Substitutions in a nanobody directed at a DUF2624 protein

The target was a DUF2624 domain-containing protein from a Bacillota bacterium.

Target sequence: MMNDMYALFISTLTPETAIKLAKKYGVNFTMEEAKIIVPFIKAHKNELKKENKAKLMAEGKKVVAPETYRKIEQLINRVM

Starting nanobody, numbered sequentially rather than by an antibody scheme: QVQLVESGGGSVQAGGSLRLSCAASGVLDNALLMGWFRQAPGKQREFVAAIFVVLGITYYADSVKGRFTITRDNAKNTMYLQMDSLKPEDTAVYYCNALTFTHGDWFEDYWGQGTQVTVSS

Here is the predicted structure of the unmutated complex.
């Protein structure tokens, strides 16, 4: 299950902090994009694992615009 | 293999100050949060303070807010906890902790072995 510091990270994540974190990796999300992305992350907090990557990306693709999806792919590749 | 090593613990009179350090060995470039937890004898481990590594945003437990300050030295890969106005109830083993995200392991949580802080009346 989730550890204590992970729970703190998820609970304190906001659209603002998500934008700032992504910018470190050269990816610029708008506030409108972050307001979709952050709730998606929180809704899947128990599934944010390597083995679920393909499933999460497929579900994310249904929720965000194509340009936003491409930015998410860029971010994941640069973090990883 | 990331290892966290705490230092700076010791004994001090009530009202005194101590500064804890947490040095990381290995790769912490992907740290999202770093922070401190503490555990007094016979009690559950409790959150003390955390810092969003890249953003510098800090979080504190209510019991230490205004007395403790968490900082990070970007150049040294070291986190500090400045503890002022210490009280006997701050007596505990203090543990440094880091949450990382990497492509290989995704979220991982690392703990130090702890350092004793004792505050005498």
């Amino acid at each position: 299950m989730m550890n204590d510091m992970y729970a703190l990270f998820i609970s304190t994540l906001t659209p603002e902090t998500a934008i700032k974190l992504a910018k470190k990796y050269g990816v610029n999300f708008t506030m409108e994009e972050a307001k979709i992305i952050v709730p998606f992350i929180k809704a899947h907090k128990n599934e944010l694992k390597k083995e679920n990557k393909a499933k999460l990306m497929a579900e994310g693709k249904k929720v965000v615009a194509p340009e936003t999806y491409r930015k998410i792919e860029q971010l994941i590749n640069r973090v990883m | 293999q990331v290892q966290l090593v705490e230092s700076g613990g010791g004994s001090v009179q009530a009202g005194g100050s101590l500064r804890l350090s947490c040095a990381a060995s290995g790769v912490l470039d992907n740290a999202l949060l770093m922070g401190w937890f503490r555990q007094a004898p016979g009690k559950q481990r409790e959150f003390v303070a955390a810092i969003f590594v890249v953003l510098g945003i800090t979080y504190y437990a209510d019991s230490v807010k205004g007395r403790f300050t968490i900082t990070r030295d970007n150049a040294k890969n070291t986190m500090y906890l400045q503890m002022d106005s210490l009280k006997p109830e701050d007596t505990a083993v203090y543990y440094c902790n880091a949450l990382t995200f990497t492509h290989g392991d995704w979220f991982e949580d690392y703990w130090g072995q702890g350092t004793q802080v004792t505050v005498s009346s």

All structures and effects described here were computed, and none was measured.

1. Candidate: Leu55→Ser/His103→Arg; predicted classification against the starting design: affinity-enhancing. In the binder's CDR3, His103 had rested against target Met80. Arginine kept that contact and reached target Asn77, hydrogen-bonding to its backbone. In CDR2, the small serine gave up leucine's packing against target Thr17 and Lys20. A long hydrogen-bond donor plausibly suited the end of the target's last helix, although neither substitution was tested alone. This candidate became the parent, the best design so far and the basis for further changes.

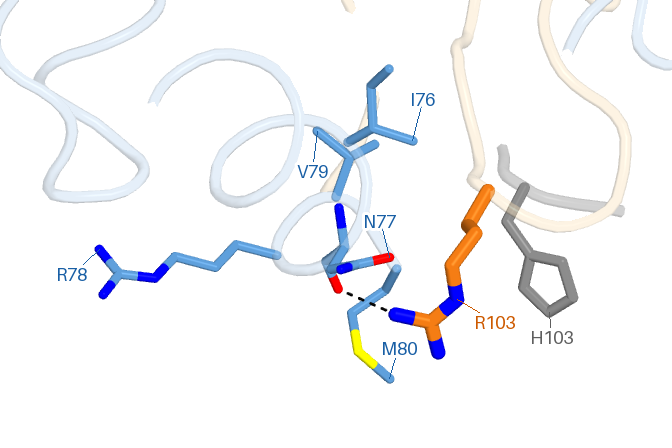
His103→Arg beside target Ile76 to Met80, with the old side chain in gray, the new one in orange and target residues in blue. In every panel, a dashed line is a polar contact in that particular model; the text goes by what most predictions agree on, which may be fewer bonds.

2. Relative to the parent, Phe52→Ile was predicted to bind about equally well. The CDR2 phenylalanine had lain against target Phe9 and Thr12, whereas isoleucine only grazed target Thr12 and Thr17. The ring's extra contact was apparently worth little. The parent was retained.

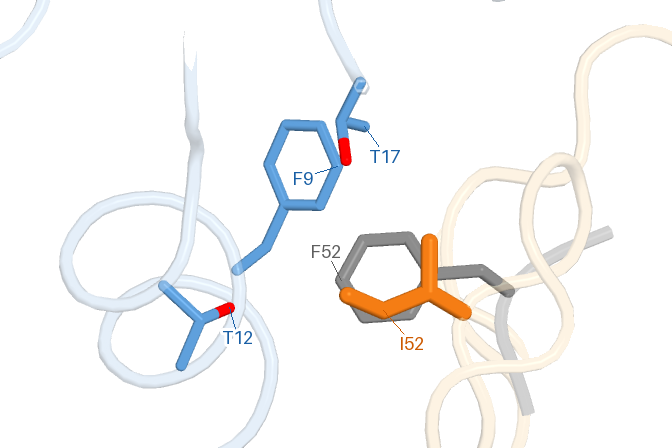
Phe52→Ile with target Phe9, Thr12 and Thr17.

3. The computed verdict on Asn30→Arg/Phe101→Ile was probably no real difference in affinity. In CDR1, arginine replaced a marginal contact with packing against target Val79 and a hydrogen bond to its backbone. In CDR3, isoleucine met target Met80 as well as Val79. These added contacts did not explain the unchanged outcome, and the parent stayed.

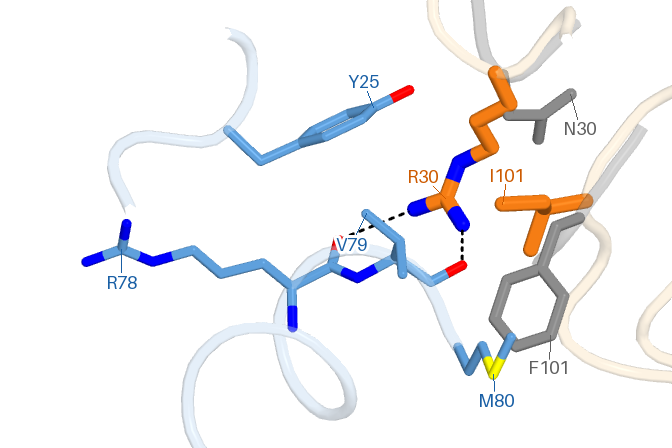
Asn30→Arg/Phe101→Ile with target Tyr25, Arg78, Val79 and Met80.

4. Phe52→Ile/Asn97→Val/Phe101→Ile was classified by prediction as affinity-enhancing. The binder's Ile52 again made only light contacts, and Ile101 again met target Val79 and Met80. In CDR3, Val97 lay against target Met5, as asparagine had. Replacing a polar amide with a hydrocarbon beside a methionine was a plausible source of the gain, especially as the other substitutions had appeared in neutral candidates, but it was not isolated. All three were carried forward.

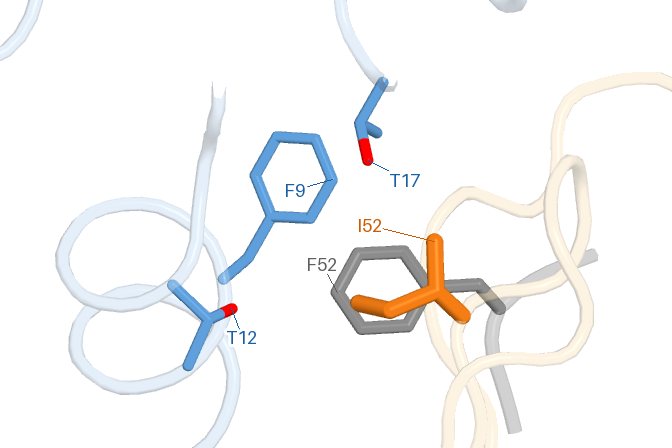
Phe52→Ile beside target Phe9, Thr12 and Thr17.

5. Compared with the parent, Ile101→Phe/Arg103→Lys/Asp109→Ser was expected to bind much the same. Among these CDR3 residues, Phe101 still covered target Val79 and Met80, while Lys103 stayed against Met80 but lost arginine's hydrogen bond to its backbone. Ser109 hydrogen-bonded to target Asn3, which aspartate had simply rested against. Small losses and gains may have cancelled, and none of the substitutions was kept.

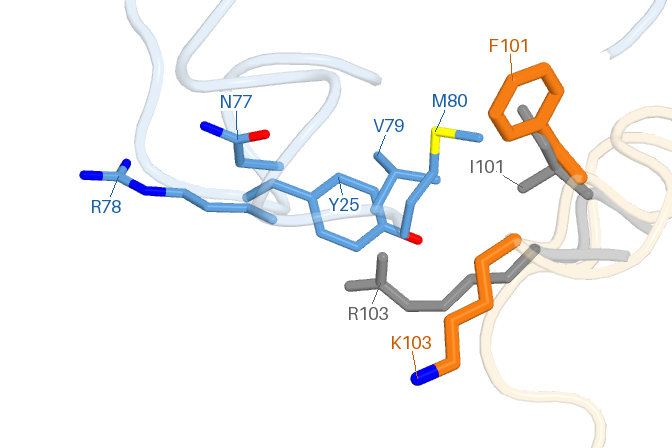
Arg103→Lys/Ile101→Phe with target Tyr25 and Asn77 to Met80.

6. For Leu32→Phe/Leu99→Val/Asp109→Ser, the prediction was a large loss of affinity. In the parent, Leu32 of CDR1 fitted against target Phe9 and Leu21, and Leu99 of CDR3 against target Met5, Tyr6 and Phe9. The candidate could not be placed reliably on the target, so its contacts were unknown. A rigid ring at 32 may have crowded this hydrophobic patch, or the shorter valine may have left a gap. The parent was unchanged.

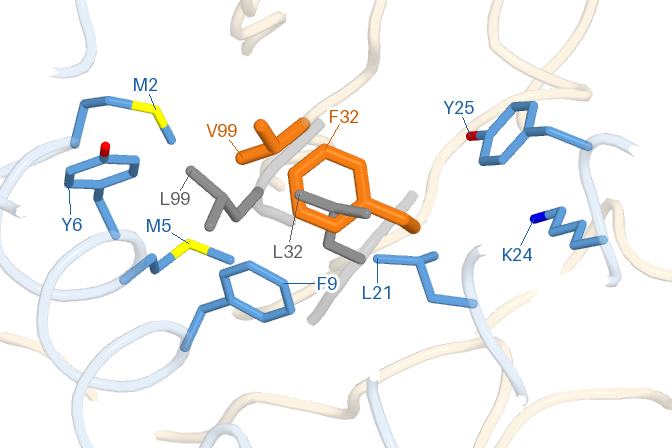
Leu99→Val/Leu32→Phe with target residues including Met5, Tyr6, Phe9 and Leu21.

7. Candidate: Leu32→Phe/Val97→Trp/Gly104→Lys; predicted classification: strongly affinity-reducing. Again no dependable model of the complex emerged. Phenylalanine and tryptophan added bulk where the parent already met target Phe9, Leu21 and Met5, and lysine put a positive charge in CDR3 near target Lys50. Crowding or repulsion could have contributed, and the candidate was discarded.

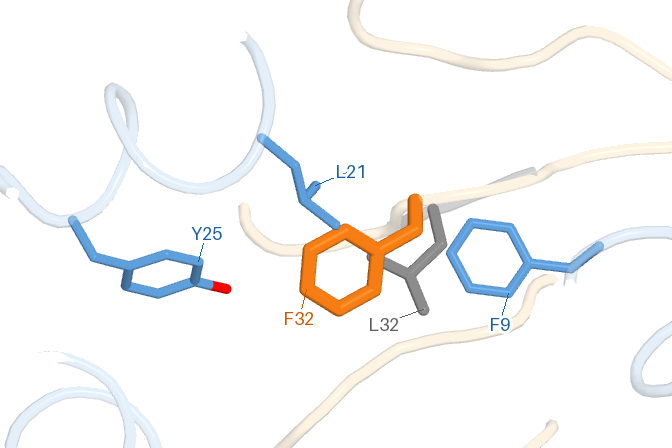
Leu32→Phe with target Phe9, Leu21 and Tyr25.

8. Relative to the parent, Leu33→Ile/Gly35→Leu/Ile52→Tyr was predicted to bind far more weakly. In CDR1, Leu33 had spanned target Met5, Leu8 and Phe9, but isoleucine, which branches closer to the backbone, kept only Phe9. Leu35 pressed against target Met5, and Tyr52 formed hydrogen bonds to target Thr12 and the backbone of Phe9 and Leu13. Elsewhere, the binder's Leu32 lost target Leu21 and Ile101 lost target Met80. The new contacts seemed to have come at the expense of the existing fit, and the parent was kept.

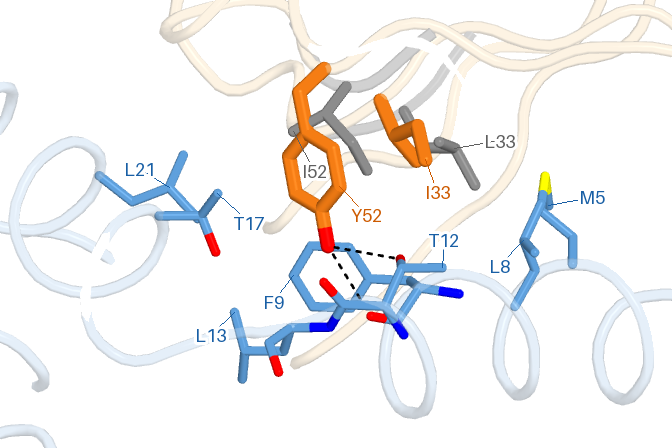
Ile52→Tyr/Leu33→Ile with target residues including Met5, Leu8, Phe9, Thr12 and Leu13.

9. The computed verdict on Asn30→Arg was a probable gain in affinity. Asparagine had only brushed target Lys24 and Tyr25, whereas arginine extended to target Val79, lying against it and hydrogen-bonding to its backbone. Its length and terminal donor groups probably accounted for the benefit. The same substitution had brought no gain as part of candidate 3, suggesting that its value depended on the surrounding sequence. Arg30 entered the parent.

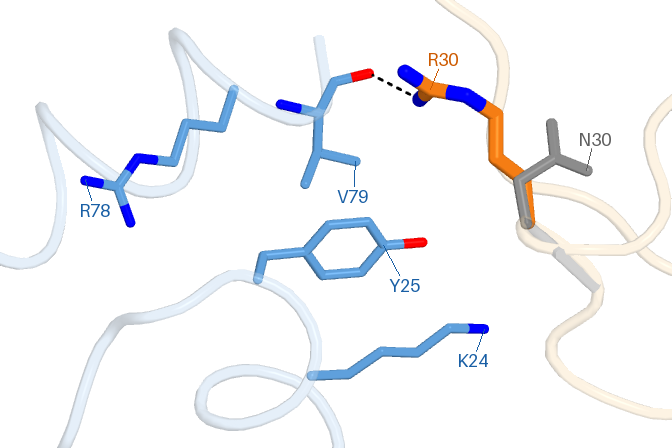
Asn30→Arg with target Lys24, Tyr25, Arg78 and Val79.

10. Leu28→Thr was classified by prediction as affinity-neutral. Neither side chain at this CDR1 position made lasting contact with the target, which probably explained why exchanging a hydrophobic residue for a smaller polar one mattered little. Leu28 remained.

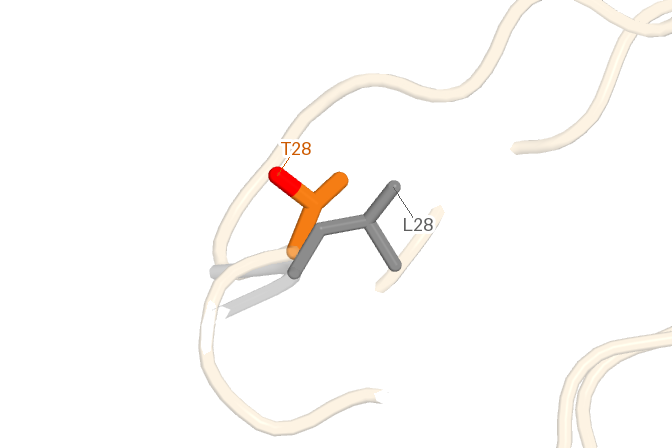
Leu28→Thr, with no target residue near enough to be drawn.

11. Compared with the parent, Thr58→Gly/Ala98→Leu/Gly104→Glu was expected to bind more tightly. Position 58 in CDR2 stayed clear of the target, while positions 98 and 104 in CDR3 only skimmed target Met5 and Lys50, respectively, both before and after. Direct contacts therefore did not explain the result. Elsewhere, the binder's Arg30 gained contact with target Tyr25, Phe107 met target Met80, and the backbone of Arg103 hydrogen-bonded to target Lys50. The loops may have settled differently, and glutamate may have complemented the nearby lysine's charge. All three substitutions were adopted.

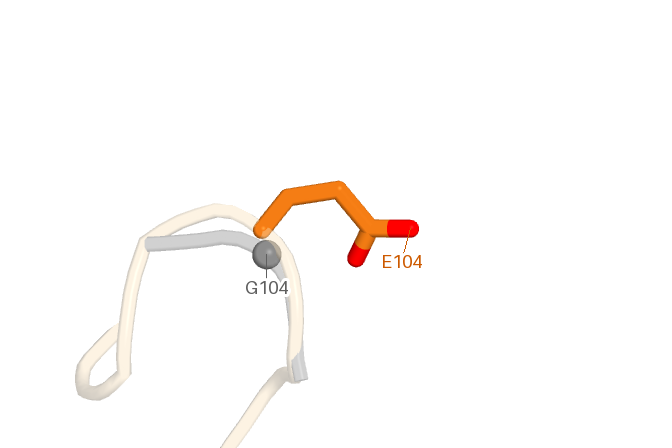
Gly104→Glu, with no target residue close enough to appear.

12. For Gly35→Arg/Trp106→Phe, the calculations pointed to a large drop in affinity. The parent's Trp106, in CDR3, nestled among target Leu48, Lys49, Lys50, Lys53, Leu56 and Met80. The candidate gave no trustworthy bound structure. Phenylalanine may have underfilled that site, or a long, charged arginine may have fitted poorly beside target Met5. The parent stood.

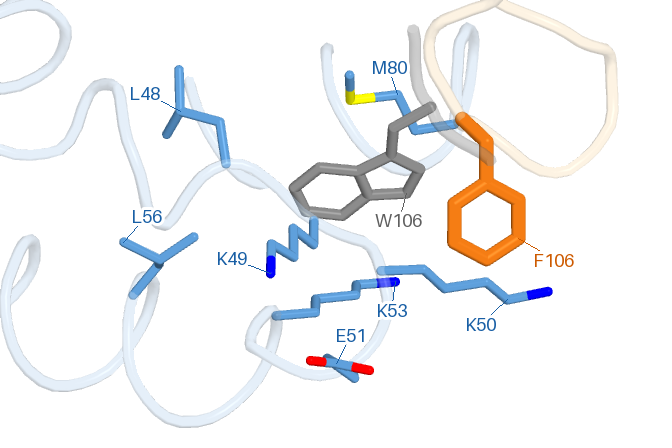
Trp106→Phe laid onto the parent's pose, with target residues including Leu48, Lys50, Lys53, Leu56 and Met80.

13. Candidate: Met34→Phe/Tyr59→Ser/Trp106→Val; predicted classification: strongly affinity-reducing. Val106 held none of tryptophan's contacts, and Ser59 in CDR2 scarcely reached target Thr12, against which tyrosine had rested. Position 34 in CDR1 remained marginal to target Met5. The binder's Asp29 and Arg30 also lost interactions with target Tyr25. Emptying the tryptophan site was a likely cause, though not a separable one, and the candidate was dropped.

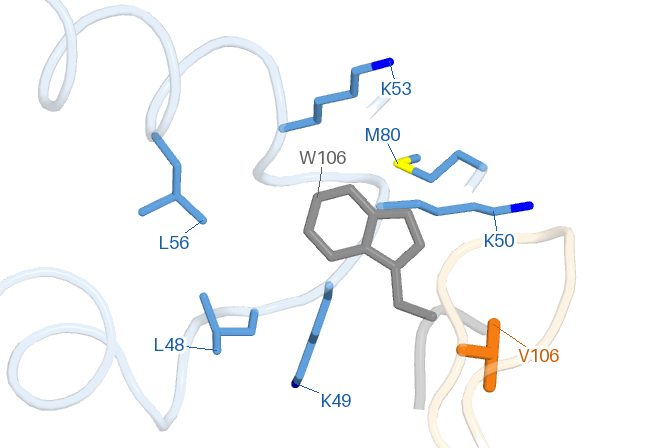
Trp106→Val with target Leu48, Lys49, Lys50, Lys53, Leu56 and Met80.

14. Relative to the parent, Leu32→Tyr was predicted to bind far less well. Tyrosine kept target Phe9, exchanged Leu21 for Thr17 and hydrogen-bonded to Thr12. Meanwhile, the binder's Leu33 lost its packing with target Met5 and Phe9, and Leu99 lost target Tyr6. The larger ring apparently disturbed the hydrophobic cluster by more than a hydrogen bond could repay, an interpretation consistent with both candidates carrying Phe32. Leu32 was retained.

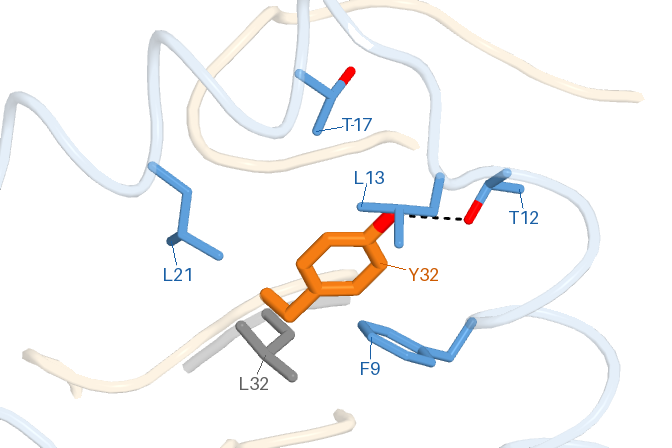
Leu32→Tyr with target Phe9, Thr12, Leu13, Thr17 and Leu21.

15. The computed verdict on Ala31→Lys/Ser55→Gly/Tyr59→Trp was a large loss of affinity. Lys31 in CDR1 stayed at the fringe of target Lys24, Gly55 grazed target Lys20, and Trp59 kept tyrosine's contact with target Thr12. These small differences explained little. However, the backbone of the binder's Asp29 lost its hydrogen bonds to target Lys24 and Tyr25, and Leu32 lost target Leu21. CDR1 may have shifted, perhaps through repulsion between neighbouring lysines. Nothing was carried forward.

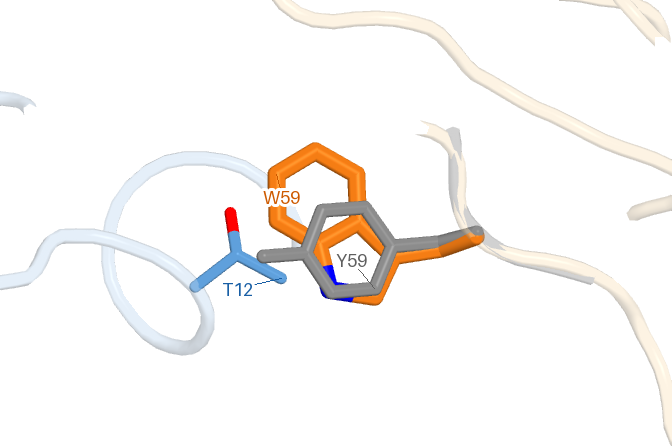
Tyr59→Trp beside target Thr12.

16. Leu33→Gly/Val97→Ile/Phe107→Leu was classified by prediction as strongly affinity-reducing. Glycine removed the side chain that had bridged target Met5, Leu8 and Phe9. Ile97 still met target Met5, and Leu107 in CDR3 kept target Tyr6 while trading Met80 for Leu48. The binder's Trp106 also lost target Leu56. Poorer packing at position 33 would agree with candidate 8, although neither candidate isolated it. The parent was kept.

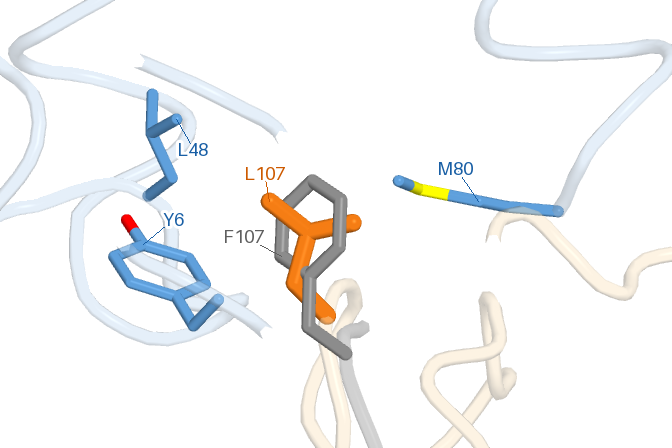
Phe107→Leu with target Tyr6, Leu48 and Met80.

17. Compared with the parent, Arg30→Phe/Leu99→Phe/Ile101→Val was expected to bind more weakly. Phe30 still lay against target Tyr25 and Val79 but could not donate arginine's hydrogen bonds to the backbone of target Arg78 and Val79. Phe99 retained leucine's partners, while the shorter Val101 lost target Val79. A looser hold on the target's C-terminal end was a reasonable explanation, though added bulk at 99 could also have mattered. The parent was unchanged.

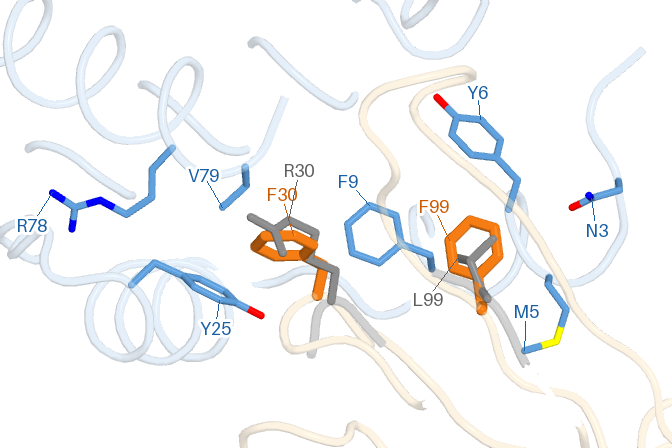
Leu99→Phe/Arg30→Phe with target residues including Met5, Tyr6, Phe9, Tyr25, Arg78 and Val79.

The best design overall was candidate 11, which had a confidently modelled interface and was predicted to bind far better than the starting nanobody. It carried Asn30→Arg/Phe52→Ile/Leu55→Ser/Thr58→Gly/Asn97→Val/Ala98→Leu/Phe101→Ile/His103→Arg/Gly104→Glu.

Final sequence: QVQLVESGGGSVQAGGSLRLSCAASGVLDRALLMGWFRQAPGKQREFVAAIIVVSGIGYYADSVKGRFTITRDNAKNTMYLQMDSLKPEDTAVYYCVLLTITREDWFEDYWGQGTQVTVSS

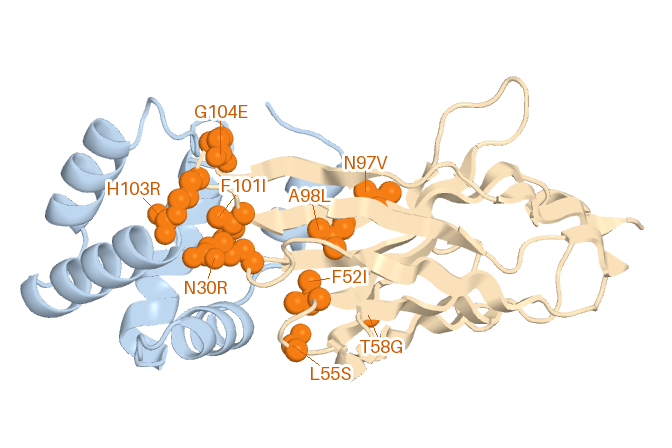
The whole final complex, with the target in pale blue, the binder in pale orange and the side chains that differ from the start as orange spheres.

The predictions favored a closely fitted hydrophobic surface over target Met5, Tyr6, Leu8, Phe9 and Leu21. The binder supplied it through leucines at 32, 33 and 99 and valine at 97, supported by Phe107 and the framework residues Phe37 and Phe47. They also favored tryptophan at 106, whose broad ring lay among target Leu48, Leu56, Met80 and the adjacent lysines.

At the target's C-terminal end, the preferred design used arginines at 30 and 103 to donate hydrogen bonds to the target backbone, with isoleucine at 101 covering Val79 and Met80. Of these, only Arg30 showed a predicted benefit as a single substitution. Binder position 28 tolerated threonine, and position 52 accepted either phenylalanine or isoleucine.

The predictions argued most clearly against an aromatic ring at binder position 32. With less certainty, because the substitutions came in groups, they also disfavored shrinking Trp106, replacing Leu33 or Tyr59, and putting a large side chain in place of Gly35. New hydrogen bonds appeared useful only when the hydrophobic fit was largely preserved.